# Mutating a minibinder against an Immunity protein 63 domain-containing protein

The starting design is a 76-residue minibinder that meets its target with an N-terminal loop and two helices. The target is an Immunity protein 63 domain-containing protein from Pseudomonadota, and its sequence here may be a single domain. All structures and outcomes below are model predictions, untested by experiment.

Target sequence: MTKIVQAVNAMISNPDKIKSVVPNGQEFFFIYKDKYKWSILKNEQEDYLLFYYAESMDLDEIINLSNSNWQHLNFIKYAVSEIRTREAAESFSELYTVVSEKAYGIDEMFKDIIADMDEDLPF

Starting binder: QEEESEKIYSMADFFSEEEFEYFESLLEQAQEKGLISEQESHGMQRFLFMYAGSDEKQLRQEFEAFIEMLEELLAQ

Computed backbone of the complex, before any changes:
């Protein structure tokens, strides 16, 4: 198992450490452990791509880079089509699902609504 | 087994500053005229990242296609 697949599995297992999720088209930007800046997307060819940004700037600065800055943005690209393992395909797909659901607050919406059922129980 | 080092890229590895300045100037002009949205502009920029490092021929083709499309929009 490659180092990136191990890292992705760790992020999936610690979703409370995935924060500041921002959608940008089909791409979702996020921060892991308040430090590591990433983005993930699924392209039209069903390939999953994961980018790590080796930058000290904030995620918002990365997302909103102007002409003078985005050409010099440093990144590492990981693609399932280049790794070519089922483990990578499953892990990247699951990370994409986790991150996309956080971007839209779906899990928190369900948790909040379902908690009303528990609060209505008389016993 | 050989351990592969992580390769760090920037878009400056693939295009000159003059090419970036021209492309971004076209994006700005198209946005100012309402021909593309801010989201579409960012989308075109981010689309190029998908080909960095692994398909440089396609990267060049898509960049040139965006240039041509923007030039056609602005020529209206």
């Amino acid at each position: 198992m490659t180092k990136i697949v191990q890292a992705v599995n760790a992020m999936i297992s610690n979703p409370d450490k995935i924060k500041s999720v921002v959608p940008n088209g089909q791409e979702f930007f996020f921060i892991y452990k308040d430090k590591y800046k990433w983005s993930i997307l699924k392209n039209e060819q069903e390939d999953y791509l994961l980018f790590y940004y080796a930058e000290s700037m904030d995620l918002d600065e990365i997302i909103n880079l102007s002409n003078s800055n985005w050409q010099h943005l440093n990144f590492i690209k990981y693609a399932v089509s280049e790794i070519r393992t089922r483990e990578a395909a499953e892990s990247f797909s699951e990370l994409y699902t986790v991150v996309s659901e956080k971007a839209y607050g779906i899990d928190e919406m369900f948790k909040d609504i379902i908690a009303d059922m528990d609060e209505d129980l008389p016993f | 087994q050989e351990e592969e080092s992580e390769k760090i890229y920037s878009m400056a590895d693939f295009f000159s500053e003059e090419e970036f300045e021209y492309f971004e100037s076209l994006l700005e002009q198209a946005q100012e005229k309402g021909l593309i949205s801010e989201q579409e502009s960012h989308g075109m920029q981010r689309f190029l990242f998908m080909y960095a490092g692994s398909d440089e021929k396609q990267l060049r083709q898509e960049f040139e296609a965006f240039i041509e499309m923007l030039e056609e929009l602005l020529a209206q």

The binder's loop runs along target residues 71 to 78, with backbone hydrogen bonds from binder Tyr9 to target Phe75 and from binder Met11 and Ala12 to target Gln71. Helix 1 leans against target Trp70, while helix 2 reaches across the target's strands, from Glu27 to Lys77.

Every mutation is in the binder. Each mutant is made from the baseline, meaning the best design so far, and compared with it.

1. What happens on changing leucine 48 to threonine? This helix 2 residue only grazes target Trp70. Prediction: The effect is strongly negative, and the model finds no reliable binding arrangement. Threonine is polar and branches close to the backbone, so it may unsettle the helix or the binder's core.

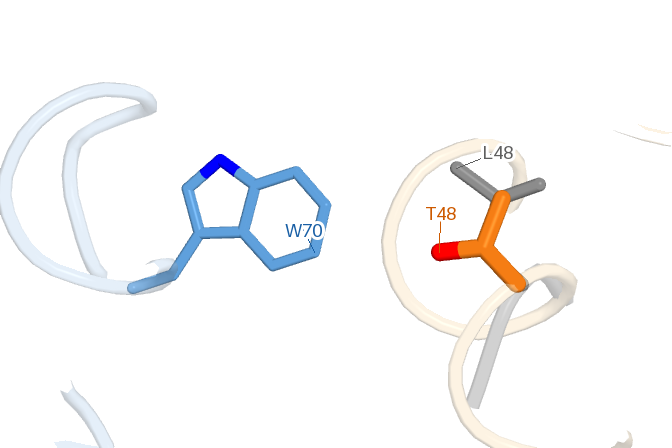
Leucine 48 to threonine near target Trp70, with the old side chain gray, the new one orange and target residues blue. Throughout, dashed lines are the polar contacts of just the one model drawn; the description keeps to bonds found in a majority of the models.

2. How does tyrosine 9 to valine fare? The loop tyrosine rests against target Phe75, and their backbones hydrogen-bond. Prediction: Expected binding is about the same. Valine keeps both interactions, although binder Met11 loses target Phe75 and binder Glu24 loses its bond to target Trp70. The backbone pairing probably matters more here than the ring.

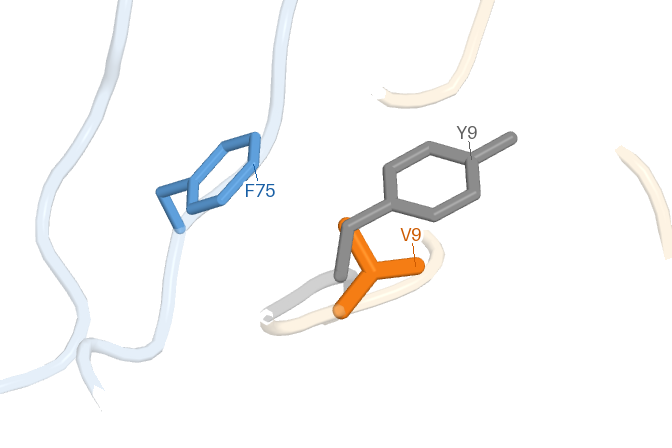
Tyrosine 9 to valine beside target Phe75.

3. What follows from combining phenylalanine 20 to tyrosine, glutamine 45 to methionine and tyrosine 51 to arginine? Phe20 in helix 1 touches target Trp70 and Gln71. In helix 2, Gln45 touches target Trp70 and Tyr51 brushes target Lys77. Prediction: The mutant is a poorer predicted binder. Tyr20 hydrogen-bonds to the backbone of target Asn67 but leaves Trp70, Met45 adds contact with that asparagine, and Arg51 stays peripheral. Binder Glu24 and Met50 lose contacts with target Trp70 and Leu49, respectively. No single mutation can be blamed.

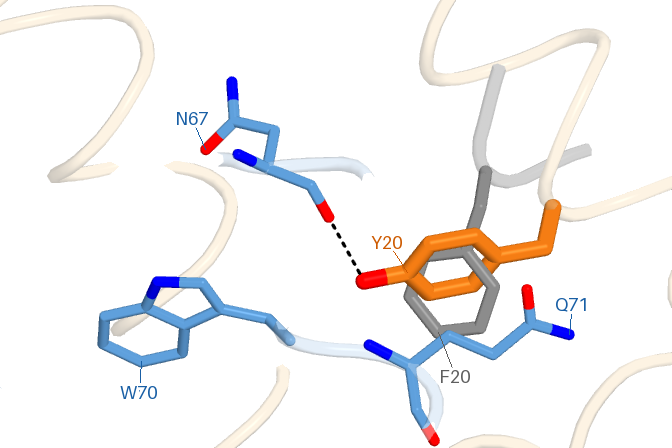
Phenylalanine 20 to tyrosine, with target Asn67, Trp70 and Gln71.

4. What about methionine 11 to tyrosine, glutamate 17 to glutamine and phenylalanine 20 to tyrosine together? Met11 nestles among target Trp70, Gln71 and Phe75. In helix 1, Glu17 skims target Gln71 and His72, and Phe20 touches target Trp70 and Gln71. Prediction: A much weaker binder is expected, with no dependable placement on the target. The tyrosines may crowd the same patch, but their effects are not separated.

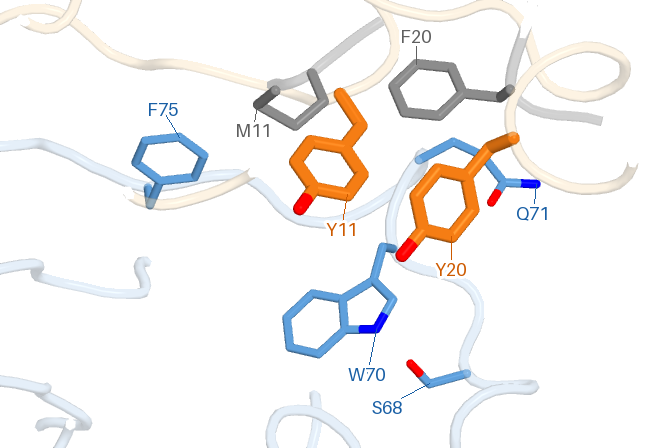
Methionine 11 and phenylalanine 20, each to tyrosine, near target Trp70, Gln71 and Phe75.

5. What does glutamate 3 to glutamine do? Glu3, near the start of the loop, makes no lasting contact with the target. Prediction: The effect is neutral. Gln3 just reaches target Thr2, apparently too lightly to matter.

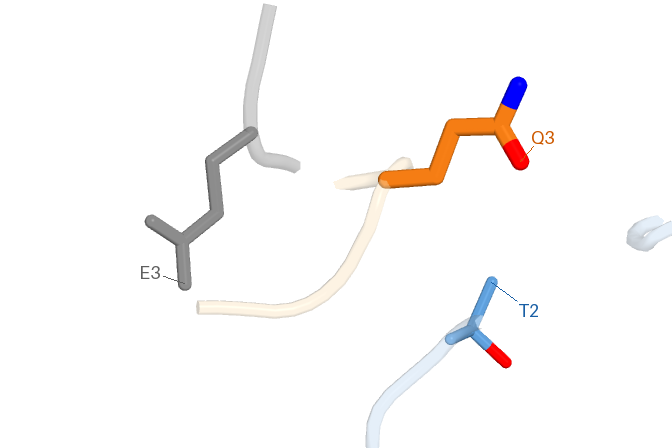
Glutamate 3 to glutamine near target Thr2, with the old binder laid onto the new pose.

6. How do glutamate 3 to arginine, lysine 7 to leucine and glutamine 45 to asparagine act together? Glu3 is free of the target, Lys7 in the loop grazes target Phe75 and Ile76, and Gln45 lies against target Trp70. Prediction: The effect is negative, and the binder's position becomes uncertain. Asparagine is shorter than glutamine and less suited to a helix, but either loop mutation could also contribute.

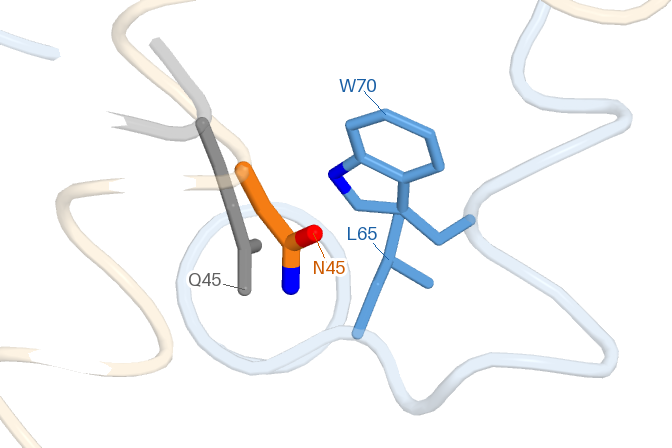
Glutamine 45 to asparagine, with target Leu65 and Trp70.

7. What comes of glutamate 17 to threonine, leucine 48 to valine and phenylalanine 49 to tyrosine? Glu17 lightly touches target Gln71 and His72, and Leu48 grazes target Trp70. Phe49 in helix 2 sits among target Phe51, Trp70, Leu73 and Phe75. Prediction: This is a far poorer predicted binder, with no trustworthy complex. Valine branches like the threonine of mutant 1, so position 48 is a suspect, though an unproven one.

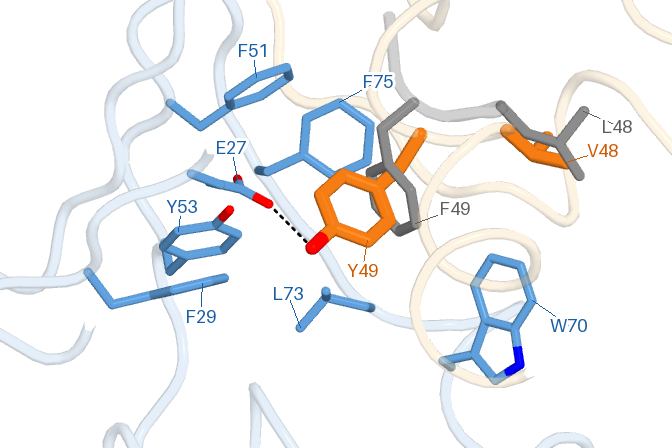
Phenylalanine 49 to tyrosine and leucine 48 to valine, facing target Phe51, Trp70, Leu73 and Phe75.

8. What is the effect of glutamate 3 to aspartate? The original side chain has no regular partner on the target. Prediction: Expected binding is essentially unchanged. Asp3 keeps the charge and likewise stays clear of the interface.

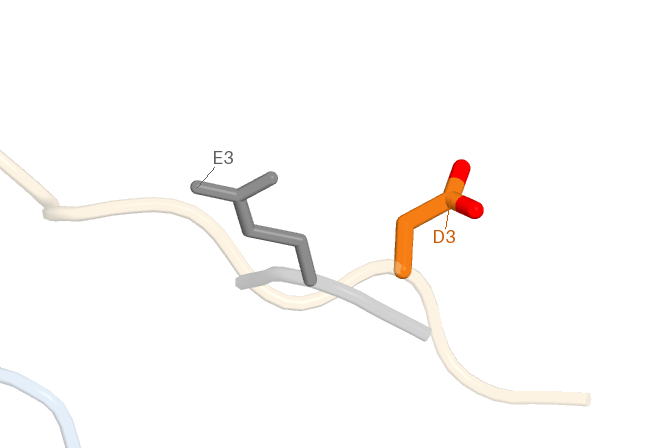
Glutamate 3 to aspartate, with the old binder laid onto the new pose and no target residue close enough to draw.

9. How does the design respond to alanine 65 to serine? Ala65 lies in helix 3, off the interface. Prediction: There is no appreciable difference. The added hydroxyl finds no target partner.

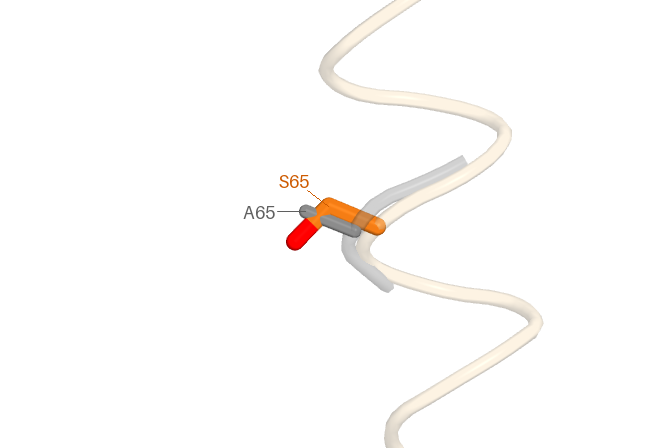
Alanine 65 to serine, with no target residue close enough to draw.

10. What happens with arginine 46 to glycine? From helix 2, Arg46 forms a salt bridge with target Glu27, touches target Phe29 and hydrogen-bonds to target Tyr53. Prediction: The mutant is expected to be a much weaker binder, and it cannot be placed with confidence. Glycine removes the side chain behind those interactions and probably loosens the helix too.

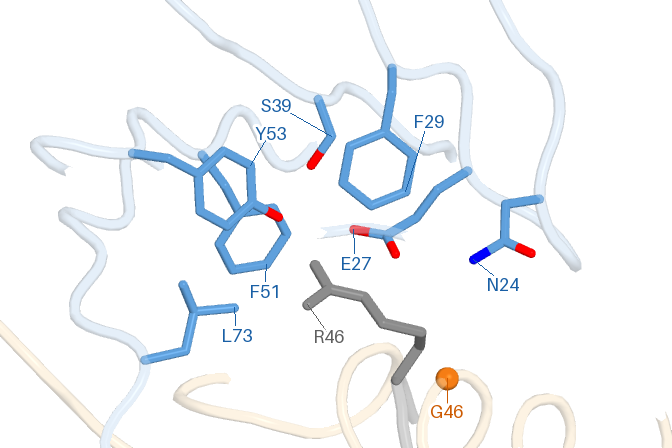
Arginine 46 to glycine, with target Glu27, Phe29 and Tyr53.

11. What about serine 10 to aspartate, methionine 11 to leucine and glutamate 24 to phenylalanine? Ser10 touches target His72, and Met11 contacts target Trp70, Gln71 and Phe75. Glu24 in helix 1 meets target Asn67 and hydrogen-bonds to Trp70. Prediction: The effect is strongly negative, leaving no convincing complex. Phenylalanine cannot make the glutamate's hydrogen bond, but the loop mutations may matter as much.

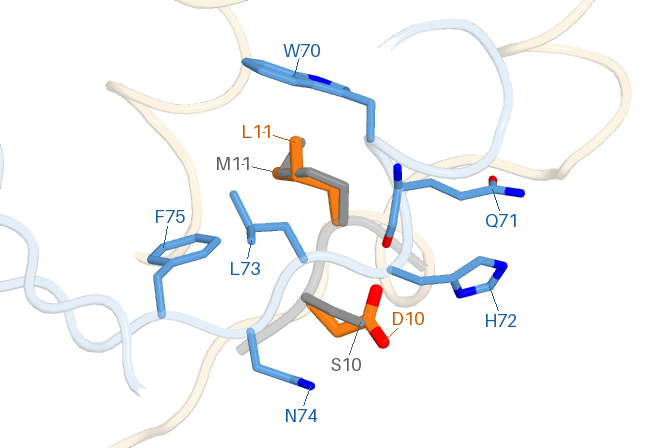
Methionine 11 to leucine and serine 10 to aspartate, along target Trp70 to Phe75.

12. What does phenylalanine 49 to arginine do? The ring occupies the hydrophobic patch of target Phe51, Trp70, Leu73 and Phe75. Prediction: The effect is positive, and this mutant becomes the baseline. Arg49 stays against the aromatic residues, forms a salt bridge with target Glu27 and hydrogen-bonds to target Tyr53. Its long stem probably stands in for the ring while its charged tip reaches the polar rim. Binder Ser41 and Gln45 gain hydrogen bonds to target Asn67, and binder Glu24 now touches target Ser68. Binder Met11, Phe20 and Glu24 lose interactions with target Trp70.

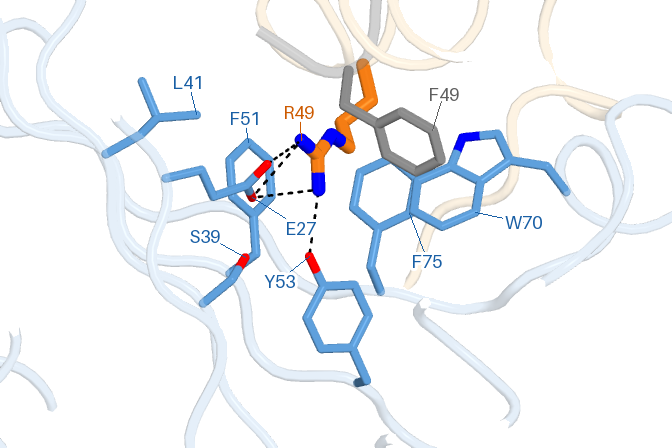
Phenylalanine 49 to arginine, with target Glu27, Phe51, Tyr53, Trp70 and Phe75.

13. How does phenylalanine 20 to valine fare? In this baseline, Phe20 rests on target Gln71. Prediction: A weaker binder is expected. Val20 touches target Trp70 as well as Gln71, and binder Met11 and Phe23 also regain that tryptophan. However, binder Gln45 and Arg46 lose hydrogen bonds to the backbone of target Asn67 and Ile63, and binder Ser10 leaves target His72. The smaller side chain may let the helices shift unfavorably.

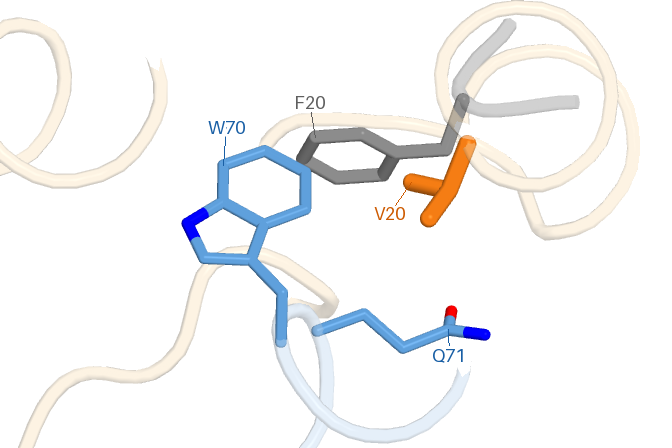
Phenylalanine 20 to valine beside target Trp70 and Gln71.

14. What follows from methionine 50 to tyrosine? Met50 in helix 2 touches target Leu49, and its backbone hydrogen-bonds to target Lys77. Prediction: The mutant is a better predicted binder and replaces the baseline. Tyr50 keeps those interactions, adds target Leu41 and Phe51, and hydrogen-bonds to target Glu27. A ring with a polar tip seems to suit this hydrophobic surface with an acidic edge. Binder Arg49 loses its bond to target Tyr53, while binder Asp55 gains a salt bridge with target Lys77 but approaches the like-charged Glu82.

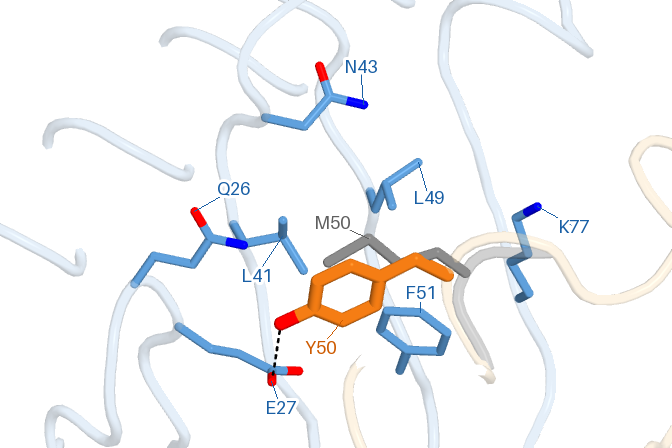
Methionine 50 to tyrosine, with target Glu27, Leu41, Leu49, Phe51 and Lys77.

15. What does alanine 65 to serine do in the current baseline? The helix 3 alanine is still away from the target. Prediction: The effect is neutral. Ser65 makes no lasting contact. Binder Asp55 loses both its salt bridge to target Lys77 and its close approach to Glu82, which may offset each other.

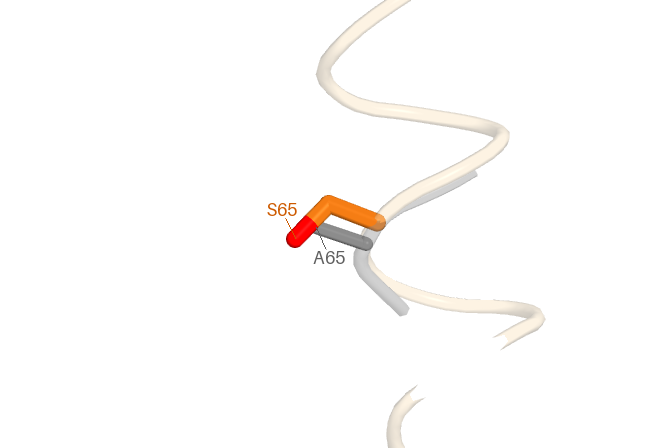
Alanine 65 to serine, with no target residue near enough to show.

16. What is the effect of serine 41 to threonine? Ser41 in helix 2 hydrogen-bonds to target Asn67. Prediction: The mutant is expected to be a weaker binder. Thr41 loses that bond, and binder Gln45 comes away from target Trp70. The extra methyl group may keep the hydroxyl from pointing toward its partner.

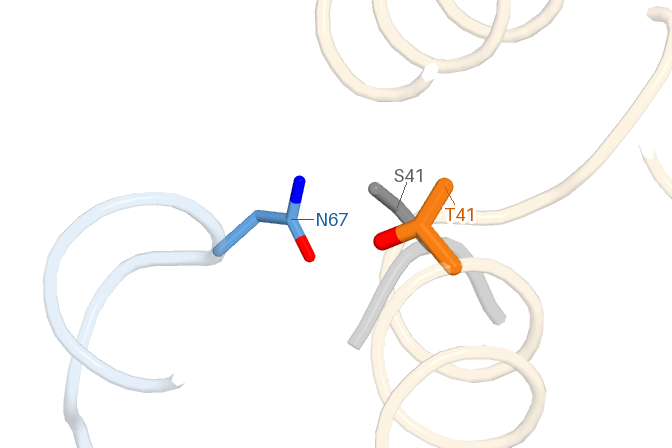
Serine 41 to threonine near target Asn67.

17. What happens with serine 10 to threonine? The loop serine touches target His72. Prediction: Expected binding stays about level. Thr10 also reaches target Leu73 and Asn74, while binder Asp55 loses its pairings with target Lys77 and Glu82. The wider contact brings no clear gain, and the mutation is not kept.

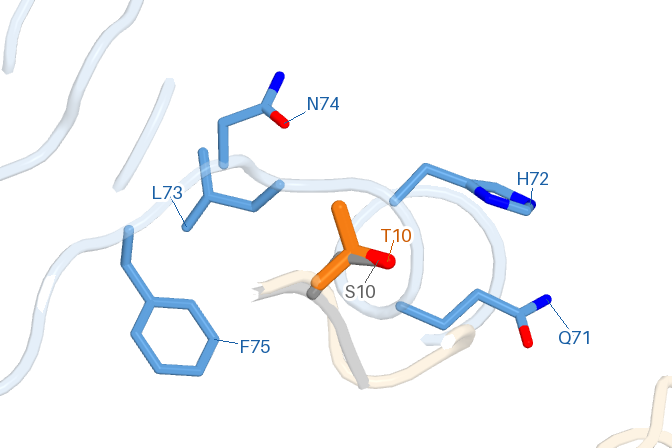
Serine 10 to threonine, with target His72, Leu73 and Asn74.

18. How do serine 10 to threonine, leucine 27 to glutamine and glutamine 31 to glutamate act together? Ser10 touches target His72. In helix 1, Leu27 skims target Asn67 and Gln31 is off the interface. Prediction: A stronger binder is expected, and all three mutations enter the baseline. Thr10 spans target His72 to Asn74, Gln27 hydrogen-bonds to target Asn67, and Glu31 finds no partner. Binder Glu24 gains a bond to target Gln71, while binder Gln45 loses its bond to target Asn67 and its contact with Trp70. Since Thr10 alone is neutral, the pairing of amides by Gln27 is a plausible contributor, but no mutant isolates it.

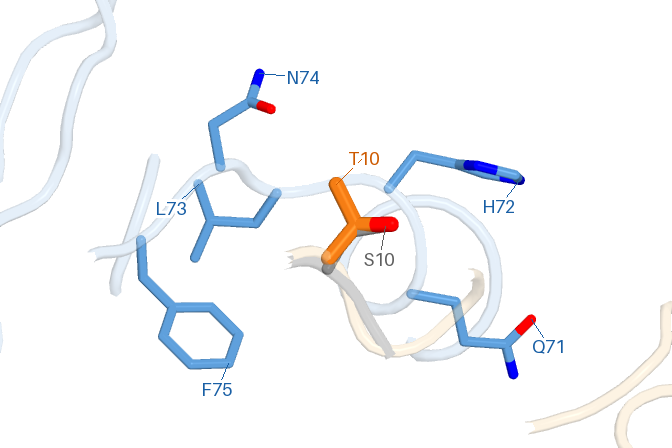
Serine 10 to threonine along target Gln71 to Phe75.

19. What comes of alanine 52 to methionine? Ala52, in the loop after helix 2, touches target Phe75, and its backbone hydrogen-bonds to target Lys77. Prediction: The effect is strongly negative, and the baseline stands. Met52 keeps both interactions, binder Tyr9 gains contact with target Lys77, and binder Met11 loses target Phe75. Crowding is possible, but these contacts do not explain so large a drop.

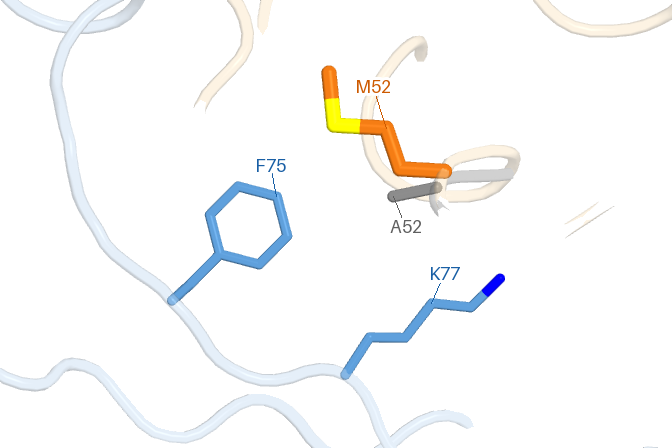
Alanine 52 to methionine beside target Phe75 and Lys77.

The best design overall is mutant 18, a far better predicted binder than the start, with a confidently modelled interface. It carries phenylalanine 49 to arginine, methionine 50 to tyrosine, serine 10 to threonine, leucine 27 to glutamine and glutamine 31 to glutamate.

Final binder: QEEESEKIYTMADFFSEEEFEYFESLQEQAEEKGLISEQESHGMQRFLRYYAGSDEKQLRQEFEAFIEMLEELLAQ

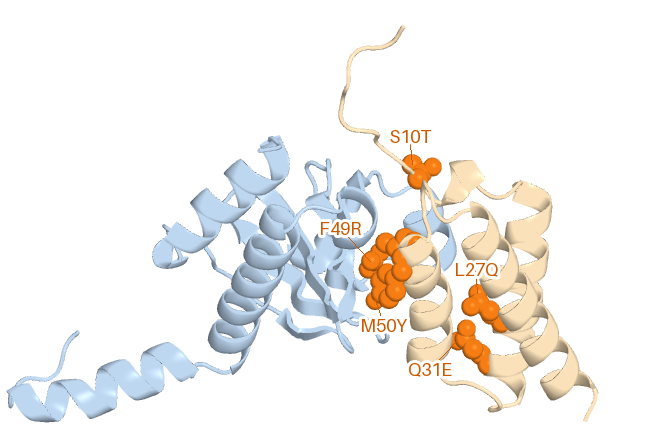
The whole final complex, with the target pale blue, the binder pale orange and side chains that differ from the start as orange spheres.

What does this target want from a binder? The predictions favor long or aromatic side chains with polar tips on helix 2. Binder Arg49 and Tyr50 cover the hydrophobic surface around target Phe51 while both reach target Glu27. Arginine is also favored at binder position 46, where it ends up against target Trp70 and bonded to the backbone of target Ile63 and Leu65.

The favored design keeps the loop's backbone pairing with target Gln71 and Phe75, with methionine at binder position 11, though Met11 is only ever mutated alongside other residues. Around target Asn67, Ser68 and Gln71 it offers hydrogen-bonding partners: binder Ser41, Gln27 and Glu24. The predictions also prefer phenylalanine at binder position 20, leucine at 48 and a small alanine at 52.

Conservative mutations at binder positions 3 and 65 make little predicted difference, as does valine at 9. The predictions argue against glycine at 46, bulky methionine at 52, and side chains that branch next to the backbone at helical positions 20, 41 and 48.